# Side-chain swaps in a minibinder against 5-(aminomethyl)-3-furanmethanol phosphate kinase

The target was 5-(aminomethyl)-3-furanmethanol phosphate kinase from Methanosarcinales.

Target sequence: MTDTPRAVIKLGGSLKDCASPLIRQIDDRARQKGISVLIVPGGGVFADTVRTFQQVSGTGEDAAHWMAVLAMEQYAYYLADKSGCPLTTTLEPQEPGVTILLPYRLLQQDDSGLAHSWDVTSDTISAWVARHTGARLVKATDVDGIYLDGSLVSRIHASDLLDMEETCVDRGLPRLLLQHGMDCLIVNGRYPERVLAAMEGDVNSGTQIIGENKL

Starting binder: MTEEEKEEILDEAEEMMDVIVDAPGVTDERFAMFEAQYDAVVDAVGRRDRRGRRGEWRARRARR

This is the structural model for those sequences.
């Protein structure tokens, strides 16, 4: 482990319209605080469309998985262009500040533990990346967090999340968090201060998904 | 899906392609894969008339 703190921020495709100023604020604060931030891009419009119209994806789950990973790269190029932050194809730690992940080749080489199904999308991939980097995991999305019976919850166990029908995360995420005893904070990225607090360790600005057992 | 929703999807996809065309580090192979993804979006929403931008994108790539 390096001494440089690391955060993985999954940046949802729904944040496209505010992503550039958000990333710049993350980059500025990360440089100021000495944090190495790796942004894992969401799938964006291309992944959403593949998911909705499976007939055009070539029908196999394996092929659809790789098309969704390719969509993440399309969004990554967009984010880099609009933010001015660099891209990377590796998980090696970078200097403090933001770097944006191009995941396709990395996952082609080794994606042990990731099923090729719609249960595994950018959410699960971001947790996989966080596990392999030892980073704090934050998901920036367009909702305040996870709702249970119409009320925003501040904490939820990954096992309880698996029992829910529809949530703002893919089903692979709580499985991976539980399997490895990892946490993930879900925050609304339309409020940059919540993302900044989350990358610095605050767990109260959204919903903390708890993967750790009592140990 | 409404016609307005289809237009919004395609407008967003085209905006992303416009950025990708000029992005540094995109290989010709990877760009072809992105083009195929765009064609899949067009086909999925049933708007083949929106494929006309491909000539523009390929011409811009060739001038890089």
């Amino acid at each position: 482990m390096t001494d440089t703190p690391r955060a993985v921020i999954k940046l949802g495709g729904s944040l496209k319209d505010c992503a550039s100023p958000l990333i710049r604020q993350i980059d500025d604060r990360a440089r100021q605080k000495g944090i190495s931030v790796l942004i894992v891009p969401g799938g964006g419009v291309f992944a959403d469309t593949v998911r909705t119209f499976q007939q055009v994806s070539g029908t196999g789950e394996d092929a659809a998985h790789w098309m969704a990973v390719l969509a993440m790269e399309q969004y990554a190029y967009y984010l880099a262009d609009k933010s001015g932050c660099p891209l990377t194809t590796t998980l090696e730690p970078q200097e403090p500040g933001v770097t944006i992940l191009l995941p396709y080749r990395l996952l082609q080489q080794d994606d042990s533990g990731l099923a090729h199904s719609w249960d595994v999308t950018s959410d699960t991939i971001s947790a996989w990346v966080a596990r392999h980097t030892g980073a704090r995991l934050v998901k920036a999305t367009d909702v305040d967090g996870i709702y249970l019976d119409g009320s925003l919850v501040s904490r939820i166990h990954a096992s309880d999340l698996l029992d829910m029908e529809e949530t703002c995360v893919d089903r692979g995420l709580p499985r991976l968090l539980l399997q490895h005893g990892m946490d993930c904070l879900i925050v609304n990225g339309r409020y940059p201060e919540r993302v900044l607090a989350a990358m610095e360790g605050d767990v109260n600005s959204g919903t903390q998904i708890i993967g750790e057992n009592k140990l | 899906m409404t016609e307005e929703e289809k237009e919004e999807i395609l407008d967003e996809a085209e905006e992303m392609m416009d950025v990708i065309v000029d992005a540094p580090g995109v290989t010709d192979e990877r760009f072809a894969m992105f083009e195929a993804q765009y064609d899949a979006v067009v086909d999925a929403v049933g708007r083949r008339d929106r494929r006309g931008r491909r000539g523009e994108w390929r011409a811009r790539r060739a001038r890089r």

All structures and outcomes here were predicted computationally, and none was tested experimentally.

## Variant 1: I9->P and Y38->L

Swapping I9->P in the binder's first helix and Y38->L in its second gave a large predicted loss against the starting design, the initial baseline. I9 had rested against target V45, while Y38 had only grazed target F46. The variant could not be placed confidently on the target. Proline lacks the backbone NH needed for helical hydrogen bonding, making it a plausible but unproven cause.

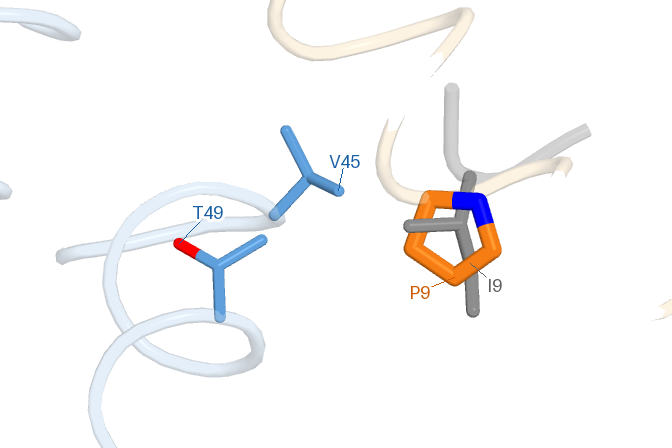
Binder swap I9->P near target V45 and T49, with the old side chain gray, the new one orange and target residues blue. These views use one predicted model apiece and draw its polar contacts as dashes; the discussion ignores those that don't recur across predictions.

## Variant 2: P24->D

P24->D, in the loop between those helices, ranked worse than the baseline. Both side chains merely brushed target Y77, and binder R30 gained contact with target L70, so the contacts did not explain the decline. Proline's rigidity may have helped shape the loop.

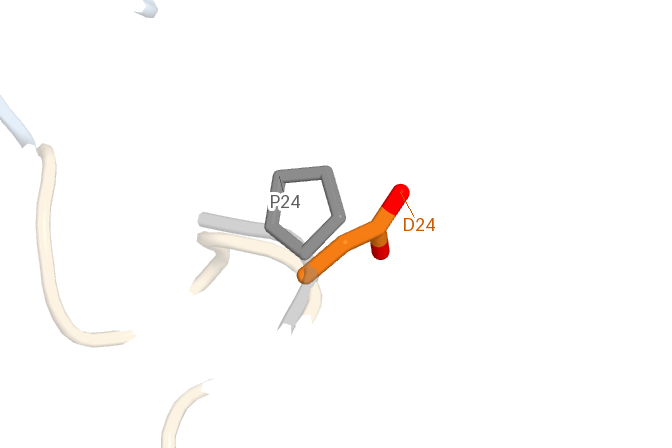
Binder swap P24->D, with no target residue near enough to be drawn.

## Variant 3: Q37->M and Y38->I

Together, Q37->M and Y38->I in the second helix were predicted to be strongly deleterious. Binder Q37 had lain against target F46, M67 and L70 and hydrogen-bonded to the M67 backbone. No reliable complex emerged. Methionine's side chain cannot donate a hydrogen bond, and isoleucine's branching near the backbone suits helices imperfectly, so either swap could have contributed.

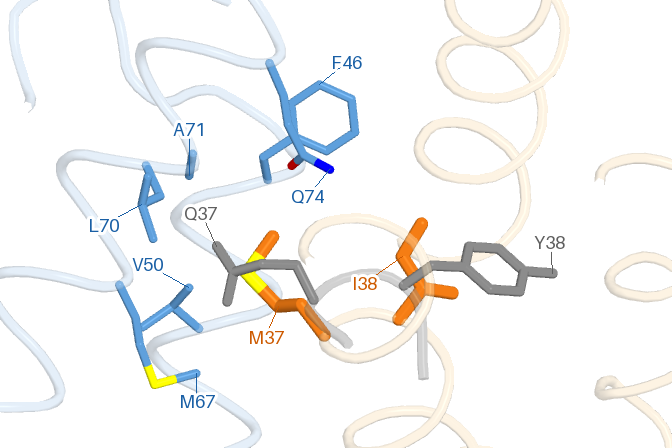
Binder swaps Q37->M and Y38->I among target F46, M67, L70 and Q74.

## Variant 4: I9->T, E12->S and F34->L

With I9->T and E12->S in the first helix and F34->L in the second, predicted affinity was far lower. Binder I9 and E12 had met target V45, with E12 also reaching target K16, and binder F34 had covered target L70, E73, Q74 and Y77. Every replacement was smaller, suggesting lost packing, although the new arrangement was too uncertain to confirm it.

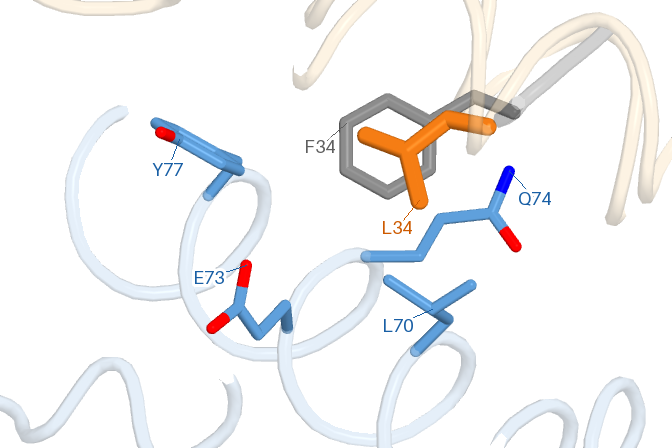
Binder swap F34->L beside target L70, E73, Q74 and Y77.

## Variant 5: M16->N and Q37->H

The pair M16->N and Q37->H ranked far worse and gave no dependable binding geometry. From the first helix, binder M16 had nestled among target F46, Y75 and Y78. Flexible, nonpolar methionine suits such aromatic surroundings better than short, polar asparagine. Histidine might also have missed the bond from binder Q37 to the target M67 backbone.

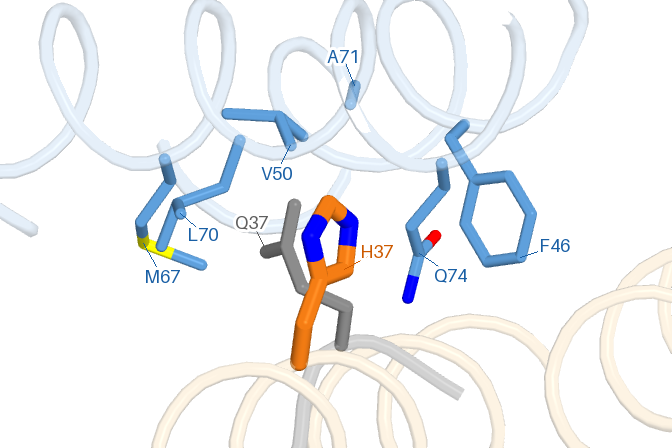
Binder swap Q37->H near target F46, M67, L70 and Q74.

## Variant 6: E15->V, M17->N and V26->W

A variant carrying E15->V and M17->N in the first helix and V26->W in the loop was predicted to bind much more weakly. Binder E15 had formed a salt bridge with target K16 and a hydrogen bond to target Y78, neither of which a valine side chain can make. Binder V26 had touched target Y77, where tryptophan may have been too bulky, while binder M17 had been peripheral. The variant's placement was uncertain, and the effects could not be separated.

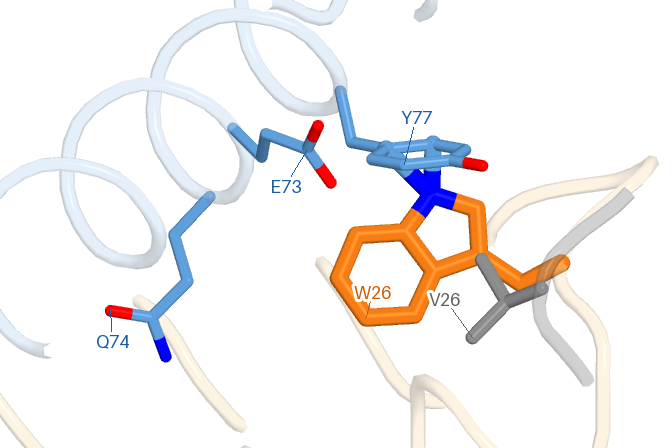
Binder swap V26->W beside target E73, Q74 and Y77.

## Variant 7: E12->D

Shortening a first-helix acid with E12->D lowered predicted affinity. Glutamate had lain along target K16 and V45; aspartate gave up that packing and formed a salt bridge with K16. Binder M33 also lost contact with target Y104. The new charge pair apparently did not repay the lost packing, as often happens where water competes for charged groups.

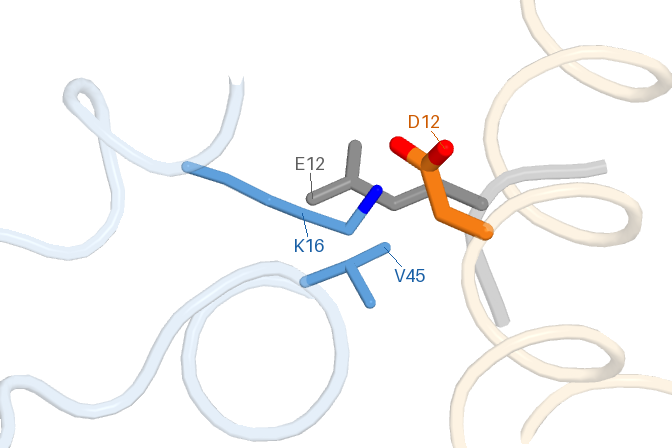
Binder swap E12->D next to target K16 and V45.

## Variant 8: A13->T

On its own, A13->T in the first helix caused a large predicted loss. Alanine's methyl group had sat against target F46, and with threonine no convincing complex was found. The site probably had little room for a branched, polar side chain, though threonine's weaker preference for helices may also have mattered.

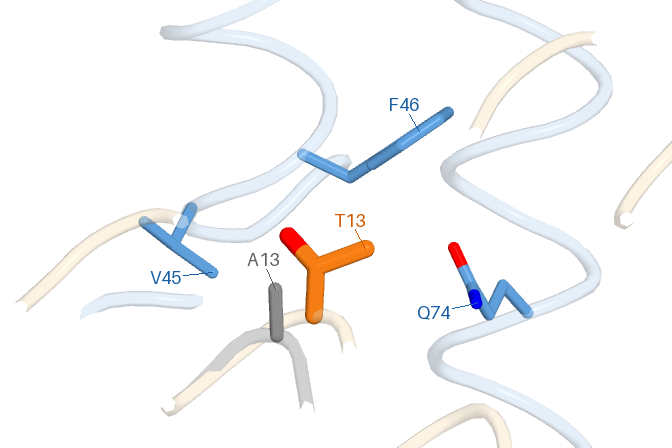
Binder swap A13->T near target V45, F46 and Q74.

## Variant 9: V19->L, Q37->Y and A44->Y

Combining V19->L in the first helix with Q37->Y and A44->Y in the second ranked far worse. Binder V19 had contacted target Y78 and D81, binder Q37 had reached the target M67 backbone, and binder A44 had faced target F53. All three side chains grew, so crowding was a reasonable guess, but there was no trustworthy structure to check.

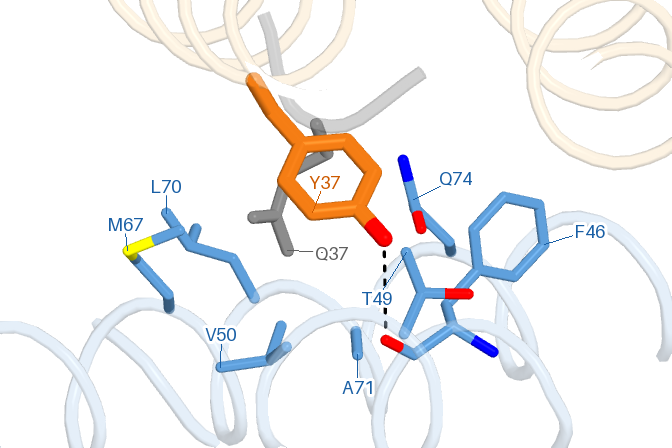
Binder swap Q37->Y among target F46, T49, M67, L70 and Q74.

## Variant 10: I20->V and V41->T

I20->V in the first helix and V41->T in the second were jointly predicted to be beneficial. Binder position 20 shifted its contact from target Q74 to Y77. Threonine, similar in shape to valine, kept position 41 against target F46 and T49 while adding a hydrogen bond to T49.

Binder A40 and A44 gained contacts with target F53 and T52, respectively, while binder E15 lost its hydrogen bond to target Y78. Pairing threonine with a polar neighbor was an attractive explanation, although neither swap was tested alone. Both were carried forward into the new baseline.

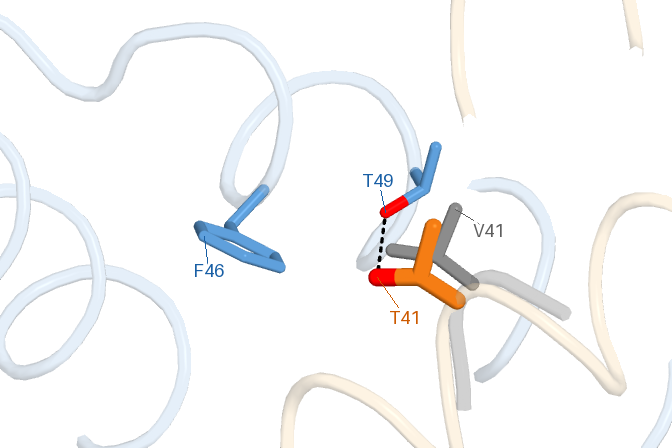
Binder swap V41->T beside target F46 and T49.

## Variant 11: F34->N

Against this baseline, F34->N in the second helix was predicted to bind far more weakly. The ring had spanned target L70, Q74 and Y77, and without it the binder had no well-defined placement. Small, polar asparagine presumably could not replace that broad nonpolar surface.

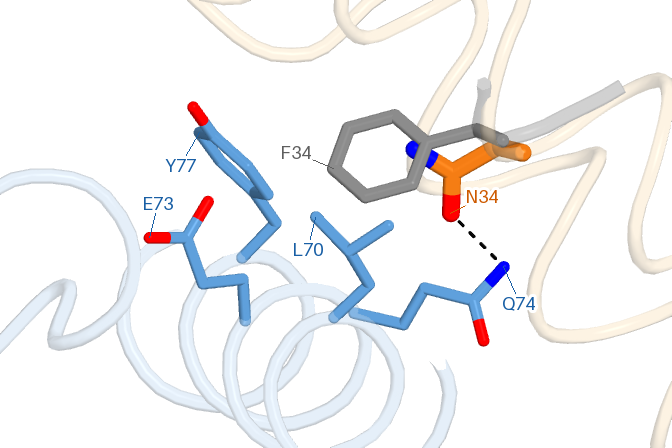
Binder swap F34->N near target L70, E73, Q74 and Y77.

## Variant 12: V19->R and R30->K

Predicted affinity fell steeply with V19->R and R30->K. Binder V19 had leaned on target Y77, Y78 and D81, while binder R30, in the second helix, had formed a salt bridge with target E73 and touched target Y104. The modelled complex was unreliable. Arginine may have fitted poorly beside the tyrosines despite the nearby acid, or lysine may have kept the charge without the necessary reach.

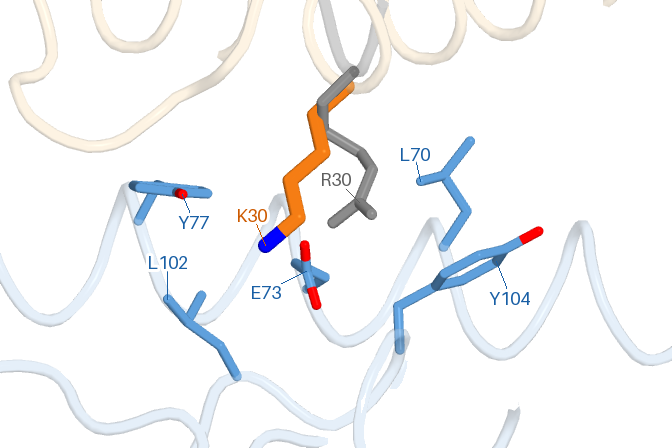
Binder swap R30->K, with the variant laid onto the earlier design's pose, near target L70, E73, Y77, L102 and Y104.

## Variant 13: M17->H

The first-helix swap M17->H ranked better and entered the baseline. Methionine had skimmed target Q74, and histidine made only marginal contact with target F46 and Q74. Binder I9 lost its packing against target V45, as did binder M16 against target Q74. These contacts offered no clear reason for the predicted gain.

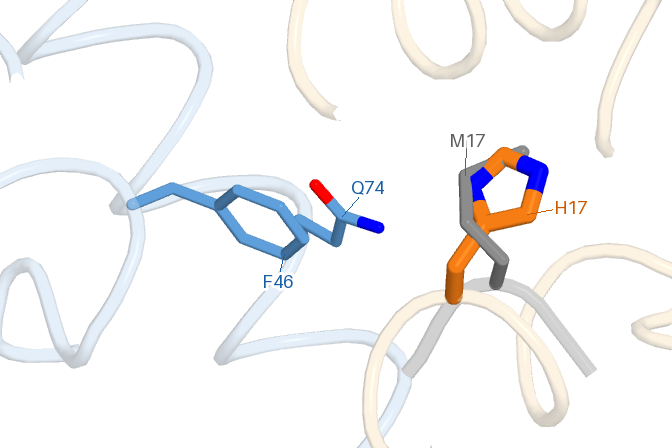
Binder swap M17->H beside target F46 and Q74.

## Variant 14: H17->M, V20->I and Q37->N

With the reversions H17->M and V20->I plus the second-helix swap Q37->N, the binder was predicted to bind more tightly. Its restored M17 now settled against target F46, and its I20 returned from target Y77 to Q74. Binder N37 shed glutamine's packing against target F46 and L70, but kept the hydrogen bond to the target M67 backbone and added one to target Q74.

Target Q74 also gained a hydrogen bond with the backbone of binder F34 and contact with binder M16, while binder T41 lost its packing against target F46. The shorter amide may have organized a better polar network around Q74, though the reversions could have contributed. This variant became the baseline.

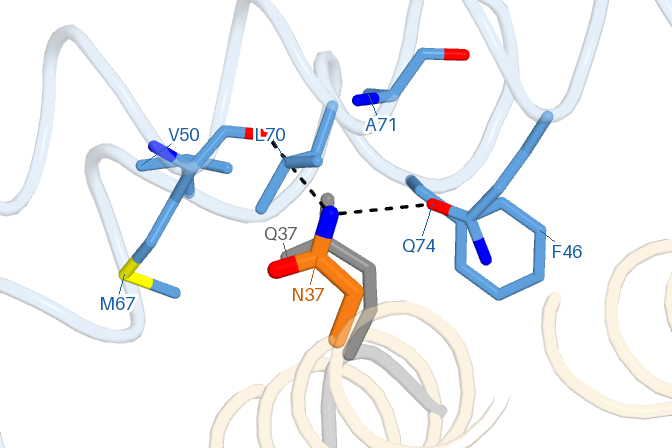
Binder swap Q37->N among target F46, M67, L70 and Q74.

## Variant 15: F34->E

F34->E in the second helix was predicted to be highly deleterious. Phenylalanine had contacted target L70, E73, Q74 and Y77, and glutamate left the binding mode unresolved. Repulsion from target E73 was possible, but uncharged asparagine had also fared badly here, so loss of the ring was the simpler explanation.

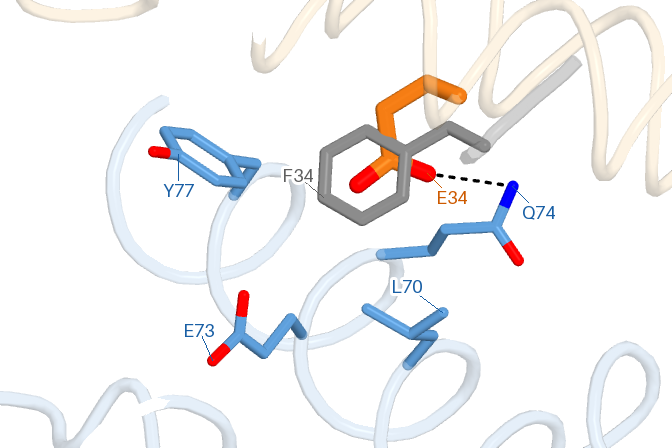
Binder swap F34->E facing target L70, E73, Q74 and Y77.

## Variant 16: I9->R, E12->Q and M33->I

The swaps I9->R, E12->Q and M33->I together ranked far worse, leaving the baseline unchanged. Binder I9 had lightly touched target V45 and T49, binder E12 had lain against target K16 and V45, and binder M33, in the second helix, had met target L70. No credible complex resulted. A more positive first helix may have been unwelcome near target K16, or isoleucine may have fitted L70 poorly.

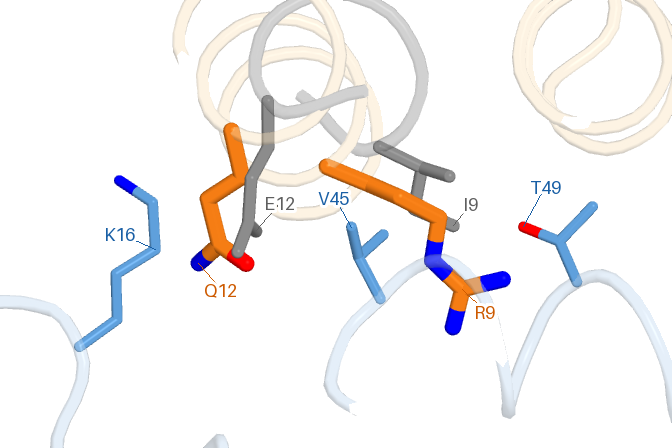
Binder swaps E12->Q and I9->R near target K16, V45 and T49.

## The final design and what the target wants

The best design was variant 14, which ranked far better than the start and had a confidently predicted interface. After the reversions, it differed from the start only by Q37->N and V41->T.

Final binder: MTEEEKEEILDEAEEMMDVIVDAPGVTDERFAMFEANYDATVDAVGRRDRRGRRGEWRARRARR

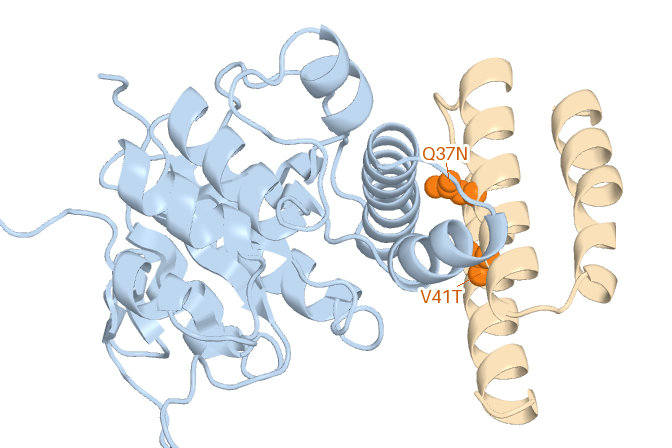
The whole final complex, with the target pale blue, the binder pale orange and the changed binder side chains N37 and T41 as orange spheres.

The predictions favored a nonpolar core on the binder: an aromatic ring at 34 against target L70 and Y77, methionine at 16 among target F46, Y75 and Y78, and a small alanine at 13 against target F46. Beside it, they favored short hydrogen-bonding side chains, with binder N37 engaging target Q74 and the M67 backbone, and binder T41 engaging target T49. The best design also kept salt bridges from binder E15 to target K16 and from binder R30 to target E73.

Single swaps gave the clearest predictions of what to avoid in the binder: asparagine or glutamate at 34, threonine at 13 and, less severely, aspartate at 12 or 24. Methionine, histidine and tyrosine at 37 all accompanied large predicted losses, but only in combination with other swaps, so that warning was more tentative, as were the preferences at binder positions 15, 16, 30 and 41.